The starting design was a 123-residue nanobody directed at RpS20, a eukaryotic protein of the small ribosomal subunit.

Target sequence: MSYAMKDGKGATEEAPTAHRIRITLTSRNVKSLEKVCADLIKGAKEKTLKVKGPVRMPTKMKIHKRLIDLVSPSEIVKQITSISIEPGVEVEVTIADA

Starting binder sequence: QVQLQESGGGLVQAGGSLRLSCTASGRDPLILSTGWFRQAPGKEREFVATVRDLRGPTDYADSVKGRFTISRDNAKNTVYLQMNSLKPEDTAVYYCAASRAIGARDEEYYGYWGQGTQVTVSS

In silico complex, binder last:
């Protein structure tokens, strides 16, 4: 028991640094916006990330806006956002430091 | 910080081809897309094409669809713009740019820019 471990796994493999990340989605098309939000949240949950949102932001000049917050390594964010975006939906990723 | 360097510009006859390269150095782990813009003398800079850093669909301005192809070699950290069937109206300074956004063509979404490379298409 005490020595049967192939203990290389415990030796030093560090998890990639996770960042507080905000995904901001905007569109004039609510249906497209909600579909993209759902697809991103599904992808994040499949990667076992804690997800907050989507949070509806005030509509300005008929542009609808949603925020999704998560804590993730950058590589996972790139994988999650590797999706087909419906026309008219813009997606921007920012790092929240505090 | 990311630095972008374009190369491959030059003089070419109408109907000819040219391949632009954009090599990135430095790090921003959340860049999602890289693309090309161009600016002809006396005109506003305009979107040309974009490609995802990992995978996903490409996007092209209508004026270049079918003639230009954007591609990426991740091993060389380089994005290419293959320009075929060139026309005099393609004459411009071509800029490589990188973004933390997808689905957007406005230059304001692009936070990193190269110095530009001149493409001149003679008739």
């Amino acid at each position: 028991m005490s020595y049967a471990m192939k203990d290389g796994k415990g030796a030093t493999e560090e998890a990639p640094t996770a960042h507080r990340i905000r995904i901001t989605l905007t569109s004039r098309n609510v249906k497209s916006l909600e579909k993209v939000c759902a697809d991103l949240i599904k992808g994040a949950k499949e990667k076992t990330l804690k997800v907050k949102g989507p949070v509806r932001m005030p509509t300005k000049m008929k542009i609808h806006k949603r925020l999704i917050d998560l804590v993730s390594p950058s590589e996972i964010v790139k994988q999650i956002t590797s999706i087909s975006i419906e026309p008219g939906v813009e997606v921007e990723v920012t790092i929240a430091d505090a | 910080q990311v630095q972008l360097q374009e190369s491959g510009g030059g003089l070419v006859q109408a109907g000819g081809s040219l391949r632009l390269s954009c090599t990135a150095s430095g790090r921003d782990p959340l860049i999602l897309s890289t693309g090309w813009f161009r600016q002809a003398p006396g005109k506003e800079r305009e979107f040309v094409a974009t490609v995802r850093d990992l995978r996903g669909p490409t996007d092209y301005a209508d004026s270049v669809k079918g003639r230009f192809t954007i591609s990426r070699d991740n091993a060389k950290n380089t994005v290419y713009l293959q320009m075929n069937s060139l026309k005099p109206e393609d004459t411009a300074v071509y800029y490589c740019a990188a973004s933390r956004a997808i689905g957007a063509r406005d230059e304001e979404y692009y936070g990193y820019w190269g110095q530009g490379t001149q493409v001149t298409v003679s008739s």

Both chains were numbered sequentially, with no antibody numbering scheme. All structures and binding outcomes were computed predictions, not measurements.

The binder's CDR1 residues Pro29, Leu30 and Leu32 lay against a target helix (Ser74 to Thr81) and the neighboring strand. In CDR2, Arg52 hydrogen-bonded to the backbone of target Thr81 and Ile83. CDR3 ran along the strand, with Arg100 and Ile102 pairing backbone to backbone with target Val93 and Val91.

The first variant, P57V, replaced a CDR2 proline that only grazed target Ile83. The predicted association improved, and P57V became the running best. Val57 made no stable contact, but binder Arg55 now hydrogen-bonded to the backbone of target Ser82 and packed against Ile83 and Ser84. Removing the proline may have let the loop settle differently.

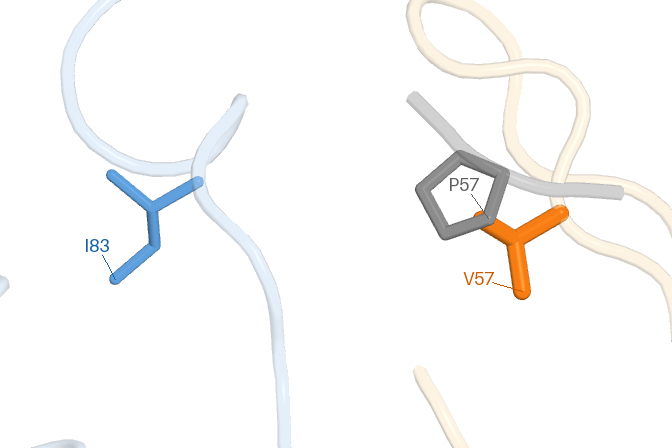
P57V is shown near target Ile83, with the old side chain gray, the new one orange and target residues blue. Here and below, any dashes link polar atoms that lie close in one sampled model; the discussion ignores those that don't recur across predictions.

L30G removed a CDR1 side chain that rested on target Ser74, Val77, Val93 and Ile95. The result was likely much worse binding. No reliable pose emerged, suggesting that the leucine anchored this largely hydrophobic patch between helix and strand.

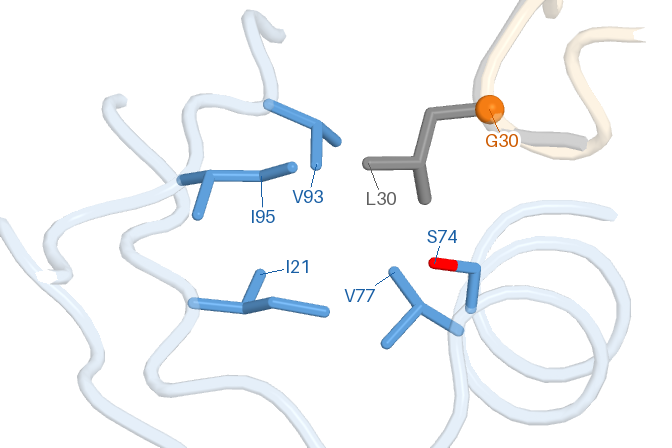
L30G is overlaid on the earlier pose, with target Ile21, Ser74, Val77, Val93 and Ile95.

P29Y/L54Q/R55N changed binder residues that touched target Ser74 (Pro29), Lys78 and Ser82 (Leu54), and Ser82 through Ser84 (Arg55). This variant underperformed the running best in predicted binding. Tyr29 additionally reached target Met1 and Glu75, and Gln54 kept the leucine's contacts. Asn55 retained the hydrogen bond but lost the packing, a possible cost that was not isolated.

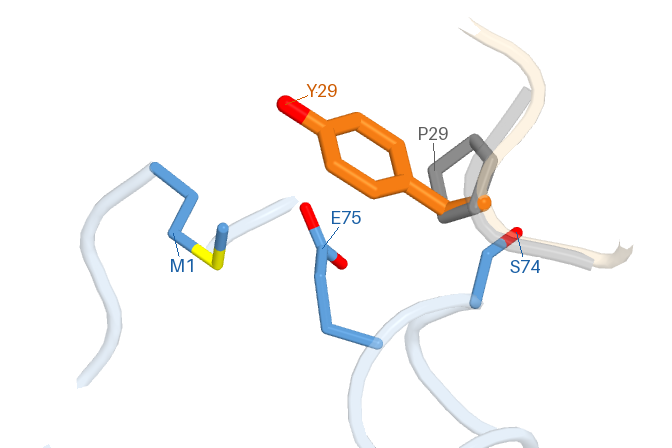
P29Y is shown with target Met1, Ser74 and Glu75.

G103D added an acidic side chain where CDR3 brushed target Val89 and Glu90. Against the running best, it likely lost heavily on binding. The model gave no dependable pose. A carboxylate may have been repelled by target Glu86 and Glu90 and by nearby backbone carbonyls.

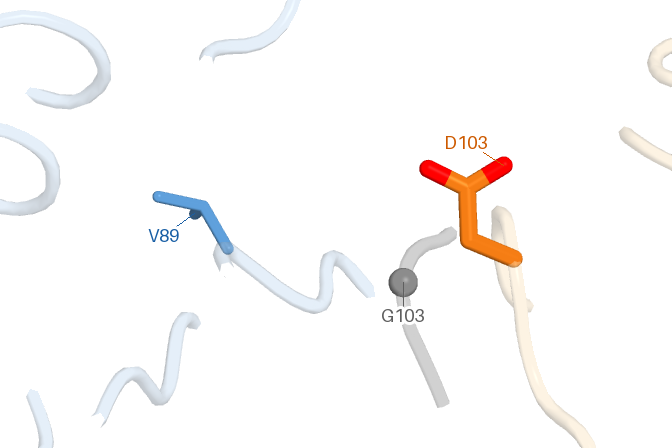
G103D is shown with target Val89.

L54Y placed an aromatic ring where leucine had packed against target Lys78 and Ser82. It likely made the binder looser. Tyr54 added a contact with target Gln79, but Lys78 lost its hydrogen bond to the binder's Ile31 backbone and its salt bridge to binder Asp53. Binder Arg55 also lost its hydrogen bond. These polar losses apparently outweighed new packing by binder Leu30 and Ile102.

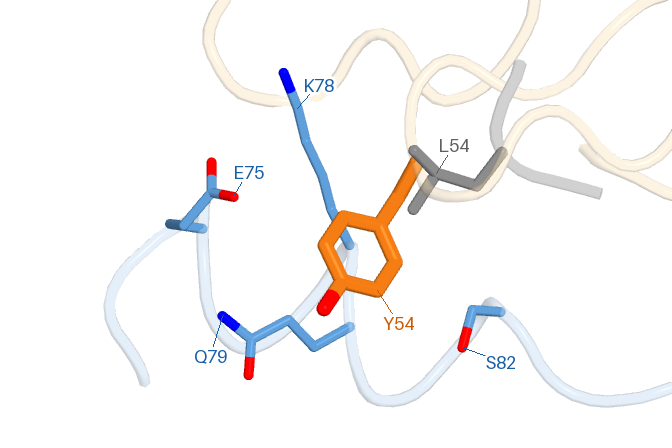
L54Y is shown with target Glu75, Lys78, Gln79 and Ser82.

I31D/R55I/G103H altered all three binder loops: Ile31 had bonded through its backbone to target Lys78, Arg55 had engaged target Ser82 through Ser84, and Gly103 had skimmed target Val89 and Glu90. The modeled association deteriorated sharply. Asp31 kept the backbone bond, and His103 hydrogen-bonded to the backbone of target Ile85, Glu86 and Val89, but Ile55 made little contact. The weakened CDR2 grip may have contributed, although the three effects could not be separated.

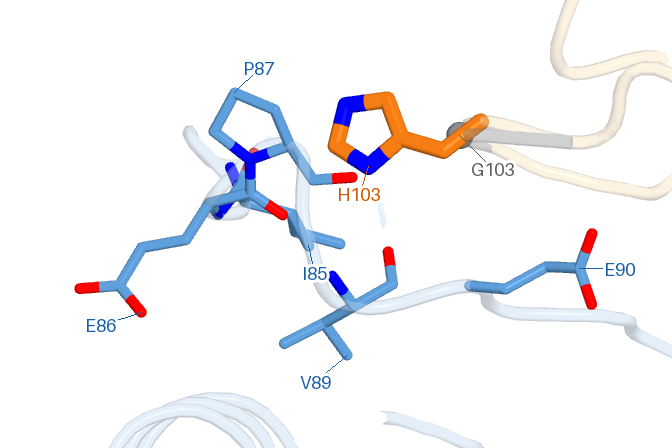
G103H is shown with target Ile85, Glu86, Pro87, Val89 and Glu90.

R100I replaced the residue whose backbone paired with target Val93. The prediction was for much worse binding, with no credible pose. A backbone contact alone did not explain this; the arginine may have supported the loop's shape or complemented the acidic target strand.

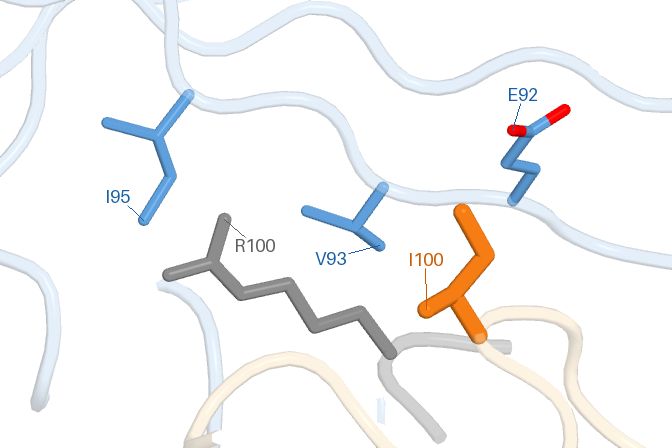
R100I is shown with target Glu92, Val93 and Ile95.

P29V/R55A/G103R changed the binder's contacts with target Ser74 (Pro29) and Ser82 through Ser84 (Arg55), along with the glycine beside target Val89 and Glu90. The variant's computed binding fell far short of the running best. It could not be placed with confidence, and no single mutation could be blamed.

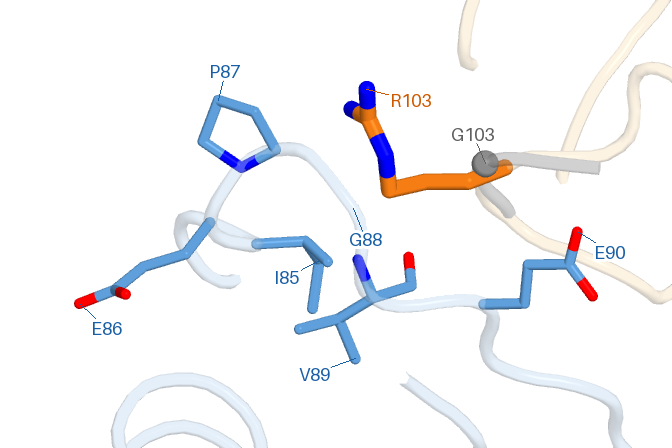
G103R is overlaid on the earlier pose, with target Ile85 through Glu90.

L32Y enlarged a CDR1 residue that sat against target Lys78 and Thr81. Against the running best, it likely lost on binding by a wide margin. No reliable pose was found, possibly because the rigid ring could not fit against the helix.

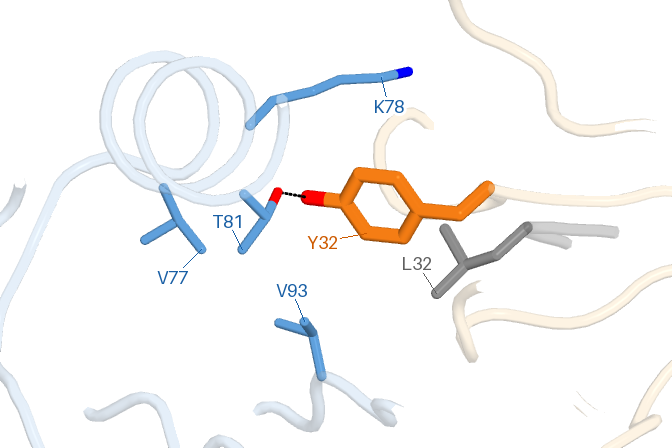
L32Y is shown with target Val77, Lys78, Thr81 and Val93.

G103N introduced an amide at the glycine that lightly touched target Val89 and Glu90. It likely made the binder tighter and was carried forward into the running best. Asn103 hydrogen-bonded to the backbone of target Glu86 and Val89 and packed against Pro87. Asparagine is about the size of aspartate but is neutral and can donate hydrogen bonds, which plausibly explained their opposite outcomes.

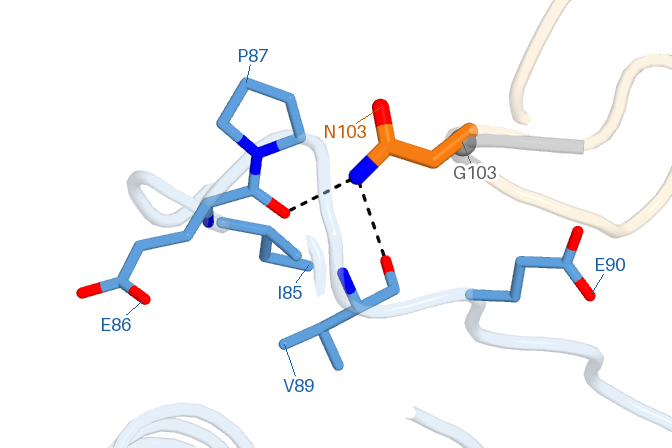
G103N is shown with target Ile85, Glu86, Pro87, Val89 and Glu90.

L30H put a polar ring in place of the leucine covering target Ser74, Val77, Val93 and Ile95. The predicted association worsened greatly. His30 hydrogen-bonded to target Ser74 and reached His19, but left both valines, while binder Pro29 lost its helix contacts. A hydrogen bond seemed a poor exchange for hydrophobic packing.

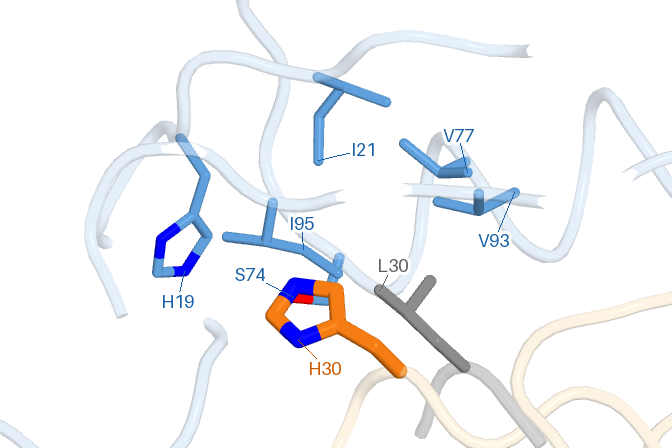
L30H is shown with target His19, Ile21, Ser74, Val77, Val93 and Ile95.

L30F offered the same patch a nonpolar ring instead of leucine. The outcome was likely worse binding, though by less than with histidine. Phe30 kept target Ser74, Val77 and Ile95 and added His19 and Ile21, but lost Val93, and binder Pro29 lost target Glu75. Shape therefore appeared to matter as well as hydrophobicity.

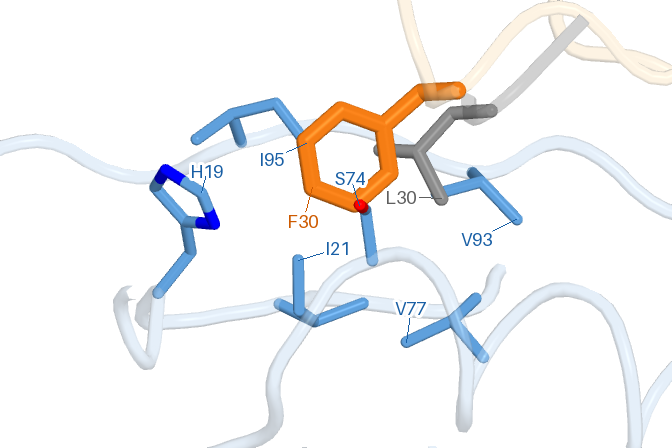
L30F is shown with target His19, Ile21, Ser74, Val77, Val93 and Ile95.

P29A/I31S/I102L replaced binder residues contacting target Ser74 and Glu75 (Pro29), Lys78 (Ile31), and Ile85 and Val91 (Ile102). The variant greatly underperformed the running best in modeled binding and had no dependable pose. Leucine favors strand geometry less than isoleucine does and may have disturbed the CDR3 pairing, but the CDR1 mutations could equally have been responsible.

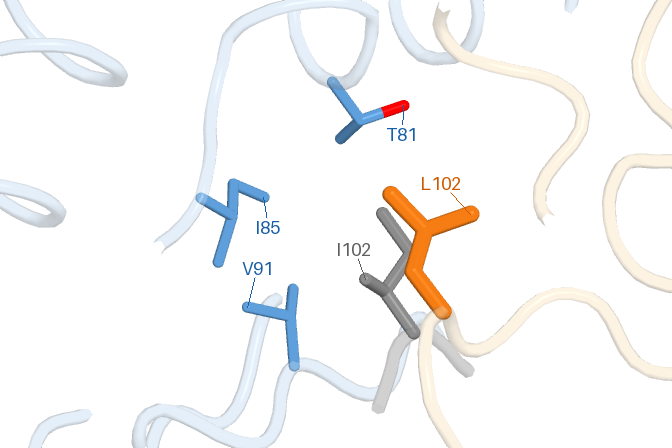
I102L is overlaid on the earlier pose, with target Thr81, Ile85 and Val91.

L54W/Y109K/Y110F changed Leu54, which touched target Lys78 and Ser82; Tyr109, which hydrogen-bonded to target Glu90 and packed against Glu92; and Tyr110, which had no persistent contact. The combination likely won on binding and became the running best. Trp54 packed along target Ser82, Ile83 and Ser84 and took over the Ser82 backbone hydrogen bond from binder Arg55, whereas Tyr54 had stayed by the helix. Lys109 formed a salt bridge with target Glu90, and Phe110 remained out of contact. Both new interactions were chemically plausible gains, but no mutation was tested alone.

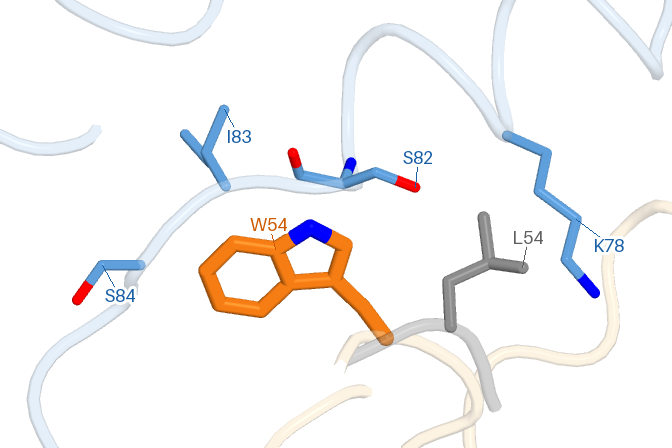
L54W is shown with target Lys78, Ser82, Ile83 and Ser84.

L30I/I102V/N103Q made conservative changes at the binder's contacts with the hydrophobic patch (Leu30), target Ile85 and Val91 (Ile102), and target Glu86, Pro87 and Val89 (Asn103). Together they likely made the binder far looser. No credible pose remained, suggesting that at least one site was sensitive to side-chain length or branching.

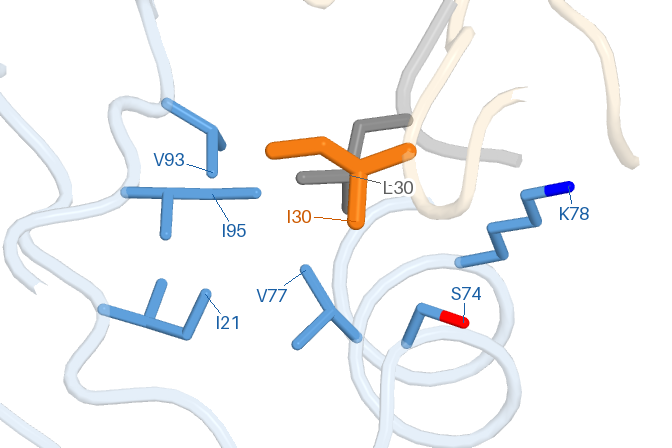
L30I is shown with target Ile21, Ser74, Val77, Lys78, Val93 and Ile95.

P29Q/L32Y/I102L altered binder residues resting on target Ser74 and Glu75 (Pro29), Thr81 (Leu32), and Ile85 and Val91 (Ile102). The computed association deteriorated severely, and the pose was again unresolved. L32Y had been damaging alone and may have sufficed here.

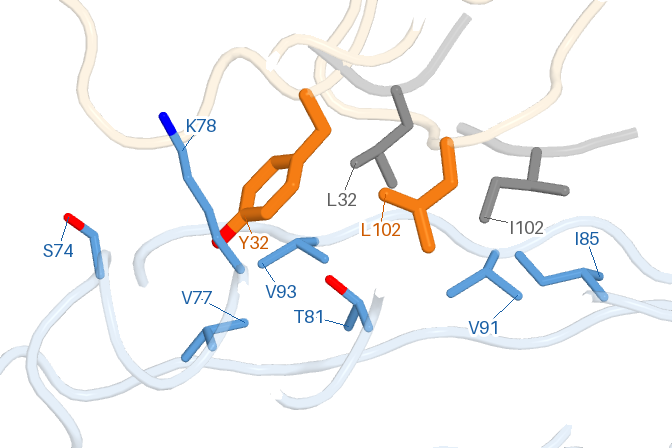
I102L and L32Y are shown with target Ser74, Val77, Lys78, Thr81, Ile85, Val91 and Val93.

P29R/R52L/K109H replaced the proline on target Ser74 and Glu75, the arginine bonded to the backbone of target Thr81 and Ile83, and the lysine paired with target Glu90. Much worse binding was predicted. Arg29 gained a salt bridge with target Glu75, but Leu52 made no lasting contact, His109 offered only a hydrogen bond in place of the salt bridge, and binder Trp54 lost its hydrogen bond. Losing Arg52 was a plausible cause, though not an isolated one.

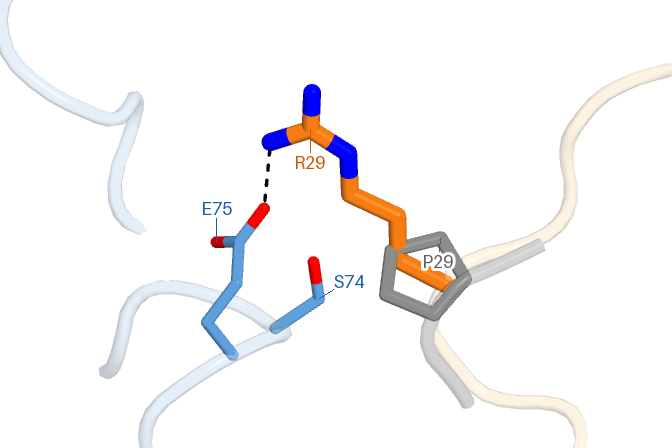
P29R is shown with target Ser74 and Glu75.

A101M lengthened a CDR3 side chain that packed against target Glu92. The variant's predicted binding fell far below that of the running best. Met101 also reached target Glu90, but binder Pro29 and Leu30 lost target Ser74, and Leu30 lost Val77. The added bulk may have shifted the binder and pulled CDR1 away from that part of the helix.

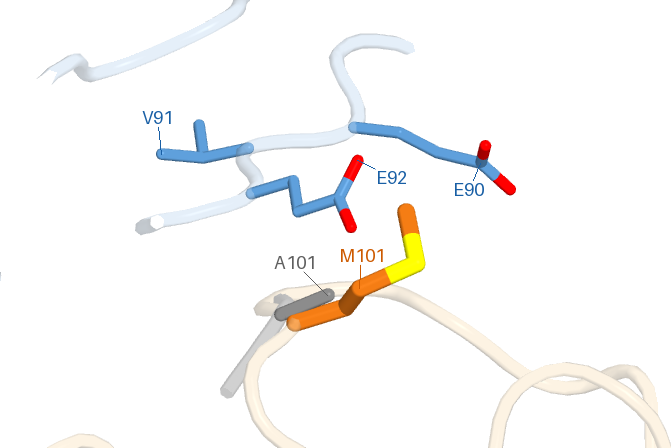
A101M is shown with target Glu90, Val91 and Glu92.

The best design overall carried L54W/P57V/G103N/Y109K/Y110F. It had a confidently modeled interface and was predicted to bind far better than the starting design.

Final binder sequence: QVQLQESGGGLVQAGGSLRLSCTASGRDPLILSTGWFRQAPGKEREFVATVRDWRGVTDYADSVKGRFTISRDNAKNTVYLQMNSLKPEDTAVYYCAASRAINARDEEKFGYWGQGTQVTVSS

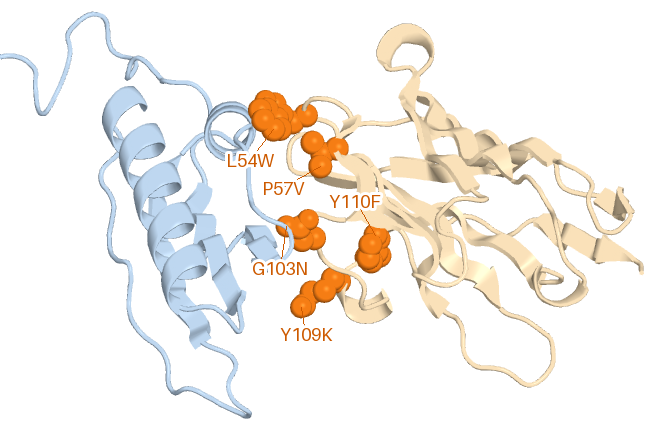
The final complex is shown with the target pale blue, the binder pale orange and the side chains that differ from the start as orange spheres.

The predictions favored a binder that held the target's helix, loop and strand together. On the helix side, they favored leucine at binder position 30, covering target Val77, Val93 and Ile95, and leucine rather than tyrosine at position 32. The best design also retained binder Pro29 and the bonds from binder Ile31 and Asp53 to target Lys78. Along the strand, the preferred binder residues were Arg100, a small Ala101 and Ile102, with backbone pairing to target Val93 and Val91.

The target's exposed loop backbone appeared to suit hydrogen-bond donors: a compact, neutral asparagine at binder position 103 and, on less direct evidence, Arg52 and Trp54. Valine was favored over proline at binder position 57, and Lys109 complemented target Glu90, although its benefit was seen only in combination. The predictions argued against glycine or rings at binder position 30, tyrosine at 54, isoleucine at 100, bulk at 101 and negative charge at 103. Added contacts generally did not help when they displaced the CDR1 packing or the bonds to target Lys78.